Nanobody variants against an HK97 gp10 family phage protein

The target, an HK97 gp10 family phage protein: MIGINFDTLLRTEVFISRISSALGDFRRLFTDYLAPFAYAEIDDIFETEGRGSWAAVDPIYAARKAVSHPGKGILEREGTYRNAATHPNHPGSLVEVSQTELVLGVRGTYFESTFGANYPGLHEAGNDDQNLSARPVYELIAAGERFEQRMGQLGEKWSREEIRKITPSR

The starting nanobody: EVQLVESGGGLVQPGGSLTLSCAASGFTFSTNSMAWYRQAPGKKRELVAYILRYGNTFYMKSVKGRFTISRDNAKNSVYLQMNSLRAEDTAVYYCAAFELFNVDIYWGQGTLVTVSS

Predicted starting complex, target first:
């Protein structure tokens, strides 16, 4: 059994049960195929505002951030979050790859140091004290049956290609 | 019918530059993520760079800062600008299109890049 984990905001596991275990080391599957696919999905969630599910940010909350944190308002926080979540080389990105596990997420400590708050955590869970609605990213991906099925199909295609390369061509 | 046609490969000295191009047809180019992969002799095919549907990019560690991926949706094309080439960059380079919703990867035929002193 191999899996993908989303970390630092909401620990969620996605198990890919249909992938052949004949190879034993799936790091290239993770880095070369599954991570790019997951990042495309994350970027689409931001572009579509949670597939249409996110509430608008409260204008009073947005105005408070613009005044209290000049240059670090909601647009900059959102843009930085999207970049960290979709660019594995971004300093706020979390990417961990083992032989059997891919962990994707963002570094809460980066956001604490940059913005004074764990903005991705506030984004995912909301904050009732600040009248901030939840706008989940990783929960939407992890709960999606279609995402798990697609990742399994891609893993199976990759595994078949890799097995074919190690067999005689004749 | 999806077609990806690479060009721009060739022989170049270490430290030199090449621009690879990939022309796409048979699908809606602007809705796909595009990538470059490479395969050196005796090695597994590996991801070099990708550019997502909305323009976000990734580079493998060994090429970051030297290679630049870009796309031109009007020309249905993706490019790989390769600078400061090294002997270890020698490989067949493949253009790929990621079909997110159908879980398909379409491949080009490859173009050979040889970096040799």
């Amino acid at each position: 059994m191999i899996g993908i984990n989303f970390d630092t905001l909401l620990r969620t596991e996605v198990f890919i049960s249909r992938i052949s275990s004949a190879l034993g080391d799936f790091r290239r599957l993770f880095t070369d195929y599954l991570a790019p696919f997951a990042y495309a999905e994350i970027d689409d969630i931001f572009e579509t505002e949670g597939r249409g599910s996110w509430a608008a940010v409260d204008p009073i909350y947005a105005a408070r951030k613009a005044v209290s944190h000049p240059g670090k308002g909601i647009l900059e926080r959102e843009g930085t979050y999207r970049n960290a979540a979709t660019h594995p080389n971004h300093p706020g990105s979390l990417v961990e790859v083992s032989q059997t596990e891919l962990v994707l997420g963002v570094r809460g400590t980066y956001f604490e140091s940059t913005f004074g708050a764990n903005y991705p955590g506030l984004h995912e869970a909301g904050n009732d004290d600040q009248n901030l609605s939840a706008r989940p990213v990783y929960e939407l991906i992890a709960a999606g049956e279609r995402f798990e099925q697609r990742m399994g199909q891609l893993g199976e295609k990759w595994s078949r290609e890799e097995i074919r390369k190690i067999t005689p061509s004749r | 019918e999806v077609q990806l046609v690479e060009s721009g490969g060739g022989l170049v000295q270490p430290g030199g530059s090449l621009t690879l191009s990939c022309a796409a047809s048979g699908f809606t180019f602007s809705t796909n993520s595009m990538a470059w992969y490479r395969q050196a002799p005796g090695k597994k095919r590996e991801l070099v760079a990708y550019i997502l549907r909305y323009g976000n990019t990734f580079y493998m560690k060994s090429v970051k800062g030297r290679f630049t991926i870009s796309r031109d949706n009007a020309k249905n094309s993706v490019y790989l600008q390769m600078n400061s080439l090294r002997a270890e960059d020698t490989a067949v380079y493949y253009c790929a299109a990621f079909e997110l919703f159908n879980v398909d990867i379409y491949w080009g035929q490859g173009t050979l890049v040889t970096v040799s002193s």

The site is largely helical. Target Y33, P36, F37 and A40 offer a nonpolar surface, followed along the chain by acidic D43, D44 and E47. The binder's CDR2 also reaches the target loop at H87, while CDR3 meets the target stretch from R150 to K157. Numbering runs sequentially along each chain rather than by an antibody scheme, and mutations are always in the binder. All structures and effects on binding here come from computer prediction, not laboratory measurement.

1. F98, in CDR3, rests against target P36 and F37. Which way does affinity move with F98Y? Result: It is predicted to stay about level. Tyrosine keeps both contacts, and binder L100 gains a backbone hydrogen bond to target R150. The shared ring probably does the work. The starting design remains the current lead.

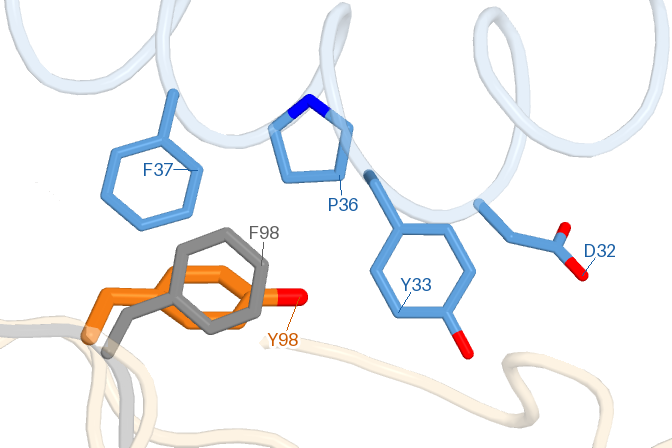
F98Y, with the old side chain in gray, the new in orange, and target D32, Y33, P36 and F37 in blue. These views use one predicted model apiece and draw its polar contacts as dashes; the description keeps to bonds found in a majority of the models.

2. In CDR2, Y50 touches target P36, while N56 hydrogen-bonds to target T86 and lies against H87. Does Y50M with N56L enhance binding? Result: No, predicted binding falls. No reliable pose emerges. Leucine cannot supply asparagine's side-chain hydrogen bond, which may matter, but either mutation could be responsible.

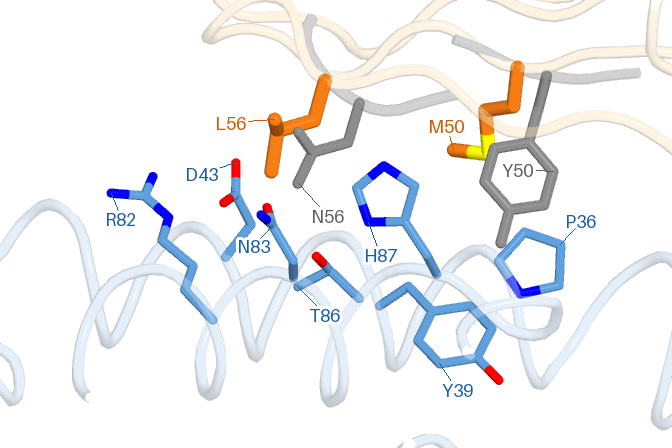
Y50M and N56L, with target P36, T86 and H87.

3. F58, in CDR2, leans on target P88. Would you expect F58L to destabilise the complex? Result: Yes, the complex is predicted to be less stable. The variant cannot be placed with confidence, though a flat aromatic ring plausibly suits proline better than a branched chain does.

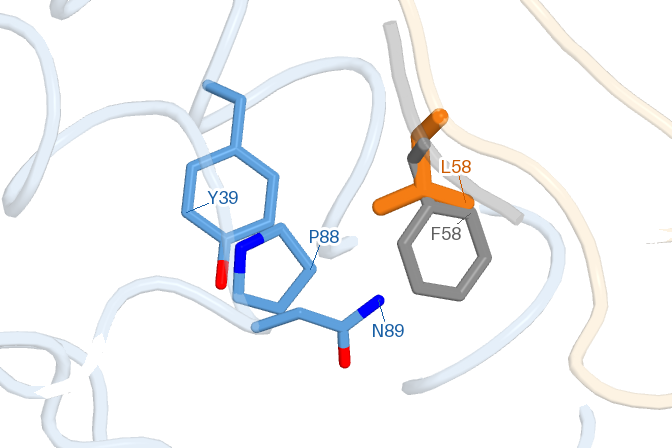
F58L, with target Y39, P88 and N89.

4. Y54, in CDR2, contacts target D43 and E47 and hydrogen-bonds to D44; binder N56 meets target T86 and H87. Would dropping the variant with Y54E and N56D mean missing a better binder? Result: No, predicted binding declines sharply. The pose is uncertain, but two added negative charges are likely unwelcome beside an acidic patch.

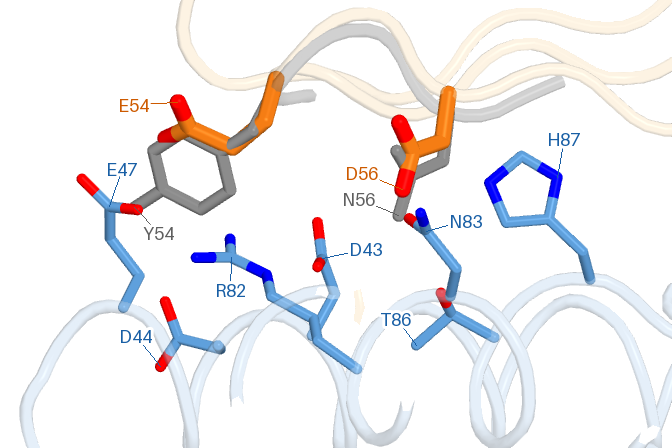
Y54E and N56D laid onto the earlier design's pose, with target D43, D44, E47 and T86.

5. L52, in CDR2, sits against target Y39 and A40. Should we worry that L52K might wreck binding? Result: Yes, binding is predicted to worsen greatly. There is no dependable pose. Despite the target acids nearby, lysine may pay heavily for burying its charge in a nonpolar spot.

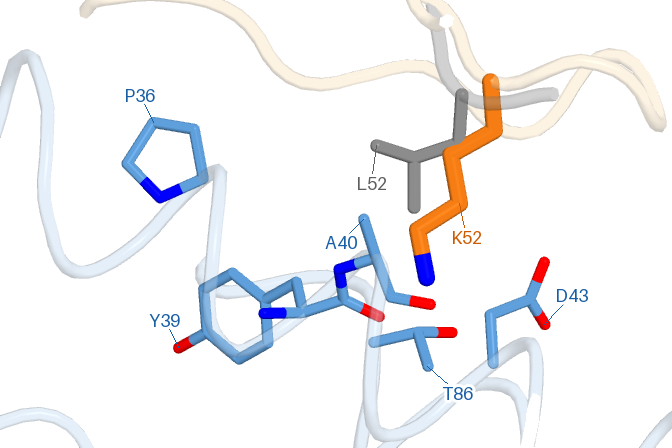
L52K laid onto the earlier design's pose, with target Y39, A40 and D43.

6. F101, in CDR3, only grazes target R146. Is F101E worse at binding than the current lead? Result: No, it is predicted to be better. E101 forms a salt bridge and a backbone hydrogen bond with target R146, so an underused ring apparently gives way to a complementary charge. This variant becomes the current lead.

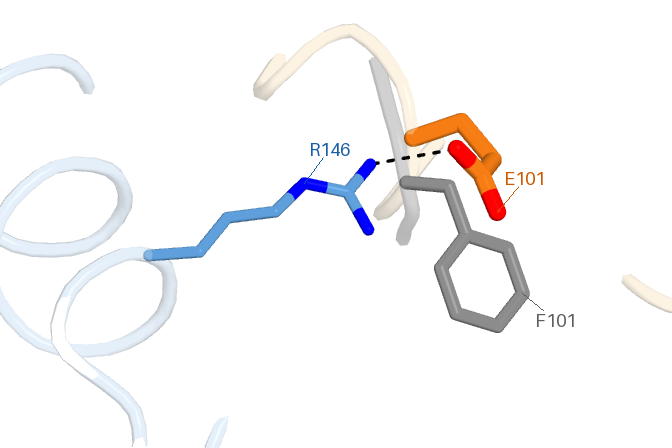
F101E, with target R146.

7. N56 now hydrogen-bonds to both target T86 and H87. Which way does affinity move with N56D alone? Result: Downward, in the prediction. Aspartate keeps the bond to target T86 but not to H87, and sits close to target D43, where like charges probably repel. Binder E101 also loses its salt bridge.

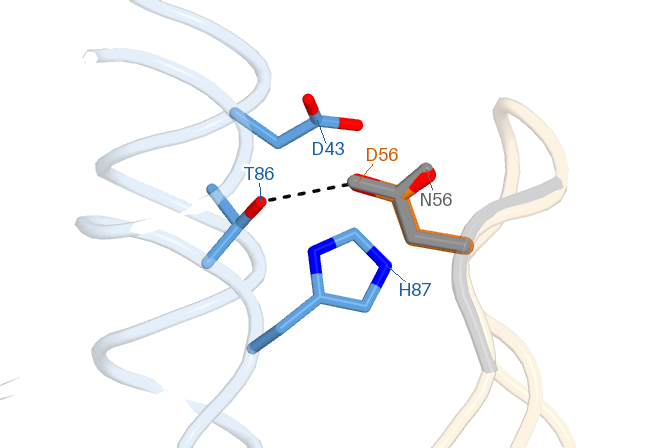
N56D, with target D43, T86 and H87.

8. L52 contacts target Y39, A40 and D43, while binder Y54 lies along the acidic patch, bonded to target D44. Does L52F with Y54R enhance binding? Result: No, modelled binding is far weaker. No trustworthy pose is found. Arginine looks suited to the acids, so crowding by phenylalanine is one possibility, but this variant cannot separate the two.

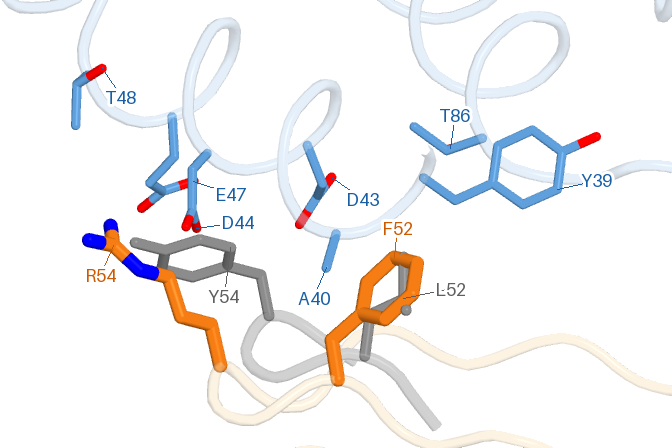
L52F and Y54R, with target Y39, A40, D43, D44 and E47.

9. Y50 rests on target P36. Would you expect Y50L to destabilise the complex? Result: Yes, computed stability drops. Leucine still touches target P36, while binder E101 loses its backbone hydrogen bond to target R146. The local contacts do not explain the decline.

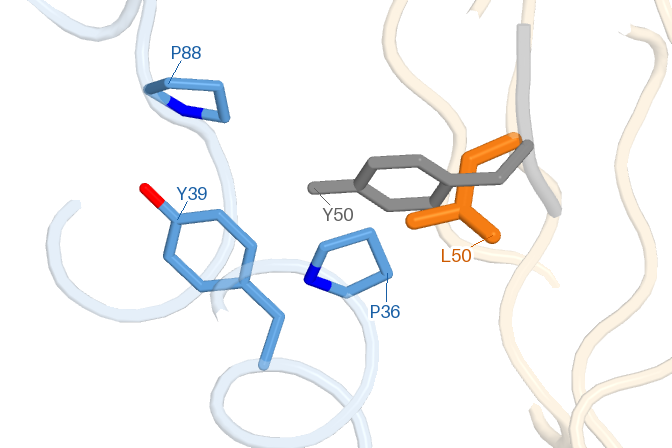
Y50L, with target P36, Y39 and P88.

10. S33, in CDR1, scarcely reaches target A40. Would dropping S33M from the panel mean missing a better binder? Result: Yes, it is predicted to bind better. Methionine settles against target P36 and A40, probably covering nonpolar surface that serine leaves open. Although binder E101's salt bridge is absent from this model, S33M joins F101E in the current lead.

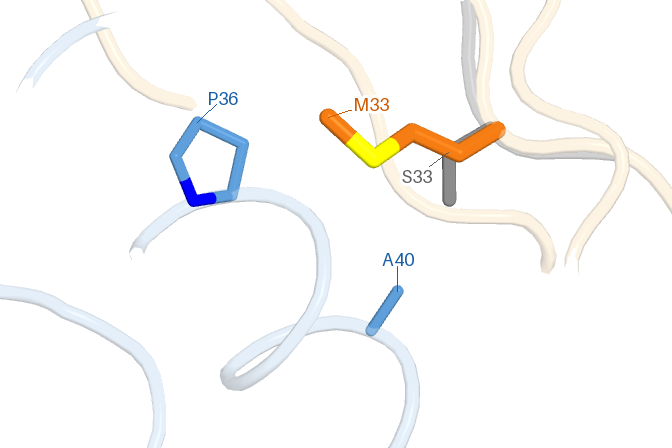
S33M, with target P36 and A40.

11. L52 now lies against target A40 and D43. Should we worry about what L52W does to binding? Result: Yes, a large loss is predicted. The variant has no convincing pose. Tryptophan may simply be too big, consistent with a position that prefers a moderately sized, uncharged side chain.

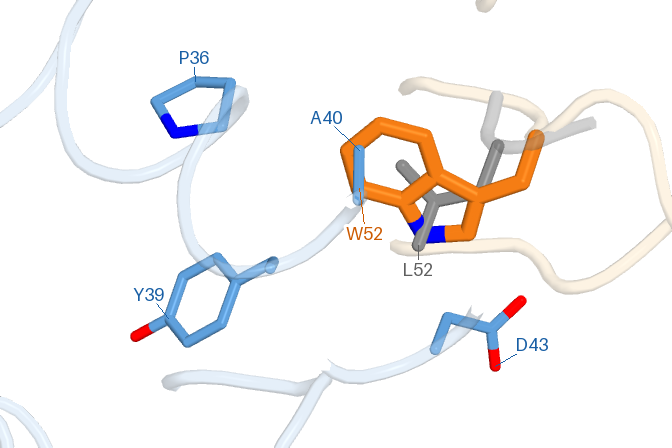
L52W, with target P36, Y39, A40 and D43.

12. Y50 touches target P36, and binder Y54 touches target D44 and E47. Is Y50V with Y54G worse at binding than the current lead? Result: No, its predicted binding is better. V50 only brushes target P36, while binder G54 makes a backbone hydrogen bond to target D43. Binder L52 gains contact with target T86 and binder R53 with target E47, and binder K44 regains a salt bridge to target E162. Binder N56 stops resting on target H87. Smaller residues may let CDR2 settle differently, though neither mutation can take the credit alone. Both enter the current lead.

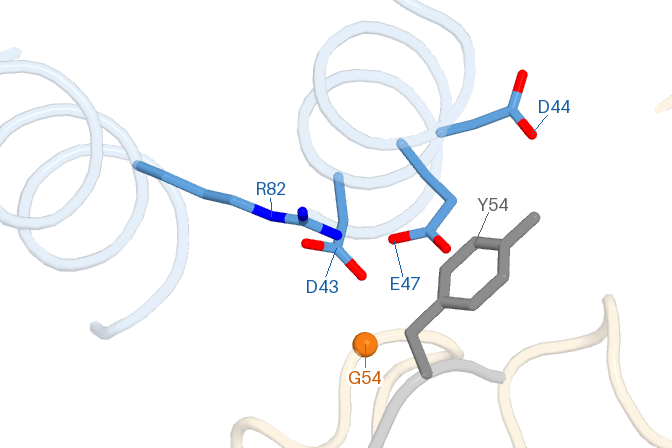
Y54G, with target D43, D44, E47 and R82.

13. L100, in CDR3, nestles among target F37, A40, E41 and D44, with a backbone hydrogen bond to target R150. Which way does affinity move with L100Y? Result: Steeply downward, by prediction. Tyrosine touches target F37, E41 and R150 and hydrogen-bonds to E41, but gives up A40, D44 and the backbone bond. Binder V50 gains contact with target P36. The new contacts apparently cannot replace leucine's fit.

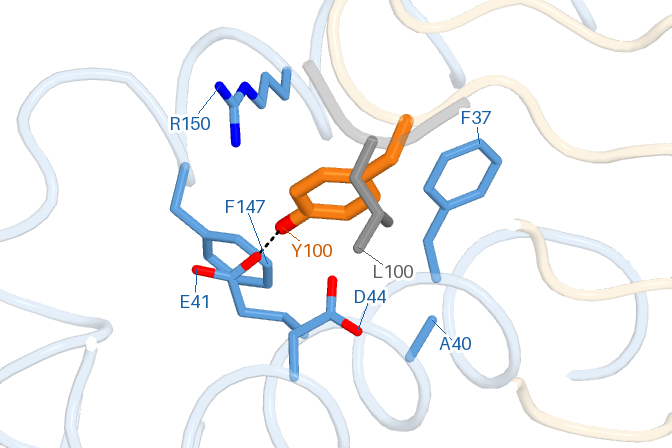
L100Y, with target F37, A40, E41, D44 and R150.

14. Starting again from L100 and those same leucine contacts, does L100W enhance binding? Result: No, it is expected to reduce binding. Tryptophan meets target F37, E41, F147 and R150, and binder V50 again engages target P36. The contacts with target A40 and D44 and the backbone bond disappear once more, suggesting that large rings sit differently from leucine.

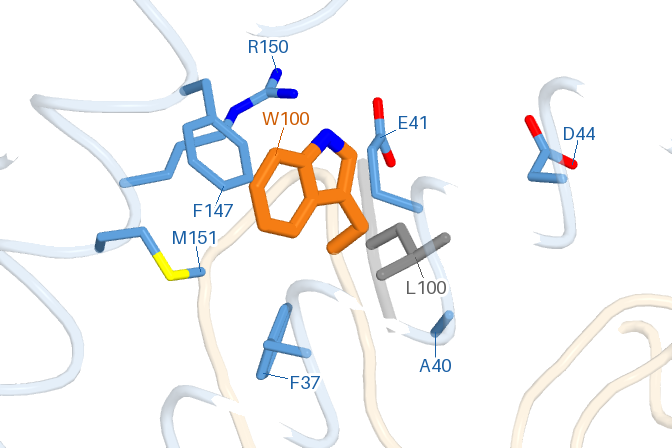
L100W, with target F37, E41, F147 and R150.

15. Near L100 in CDR3, V103 touches target F37, R150, Q153 and L154, with a backbone hydrogen bond to K157. Would you expect L100I with V103L to destabilise the complex? Result: Yes, the modelled complex is less stable. I100 merely skims target E41 and R150, and binder L103 retains only target R150 and Q153. Binder I105 trades target L154 for F37. Side-chain shape seems to matter here, though the blame cannot be divided between the mutations.

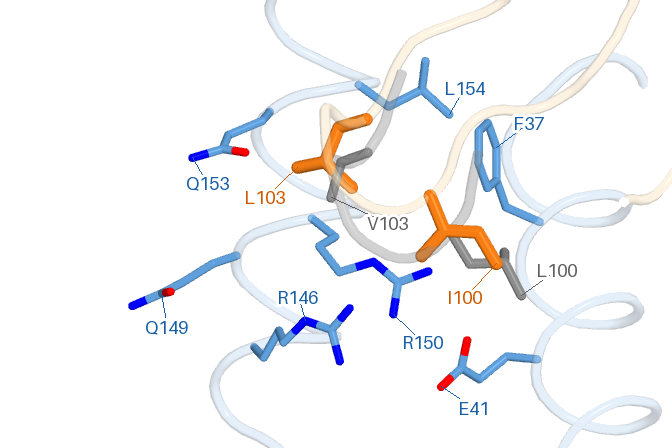
L100I and V103L, with target F37, E41, R150, Q153 and L154.

The best design overall is variant 12, carrying S33M, Y50V, Y54G and F101E. It is predicted to bind far better than the start, with moderate confidence in the modelled interface.

Its sequence: EVQLVESGGGLVQPGGSLTLSCAASGFTFSTNMMAWYRQAPGKKRELVAVILRGGNTFYMKSVKGRFTISRDNAKNSVYLQMNSLRAEDTAVYYCAAFELENVDIYWGQGTLVTVSS

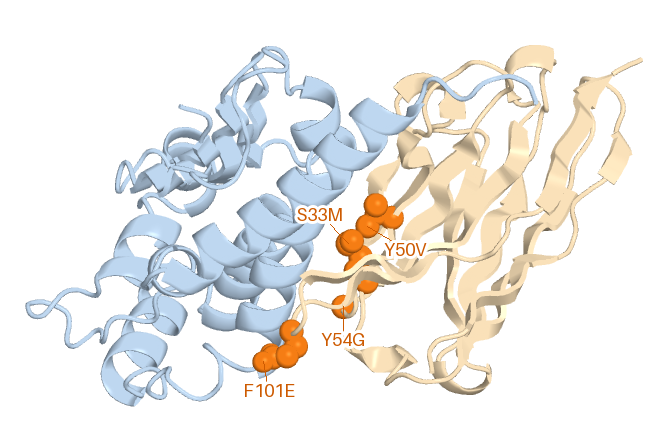
The whole final complex, with the target pale blue, the binder pale orange and the side chains that differ from the start as orange spheres.

What, then, does this target want? The predictions favor nonpolar cover for target Y33, P36, F37 and A40, supplied by binder M33, L52, F98, L100 and I105 together with framework Y37 and W107. They prefer leucine at binder positions 52 and 100 and phenylalanine over leucine at 58, with binder V103 retained against the target helix. Small residues at binder 50 and 54 are favored as a pair, although leucine alone at 50 is not.

Around that core, the predictions favor neutral, hydrogen-bonding N56 on the binder and complementary charges: binder E101 with target R146, binder D104 with target K157, binder R53 with target D44, and binder K44 with target E162. They argue against negative charge near target D43, lysine or a bulky ring at binder 52, and large aromatics at binder 100.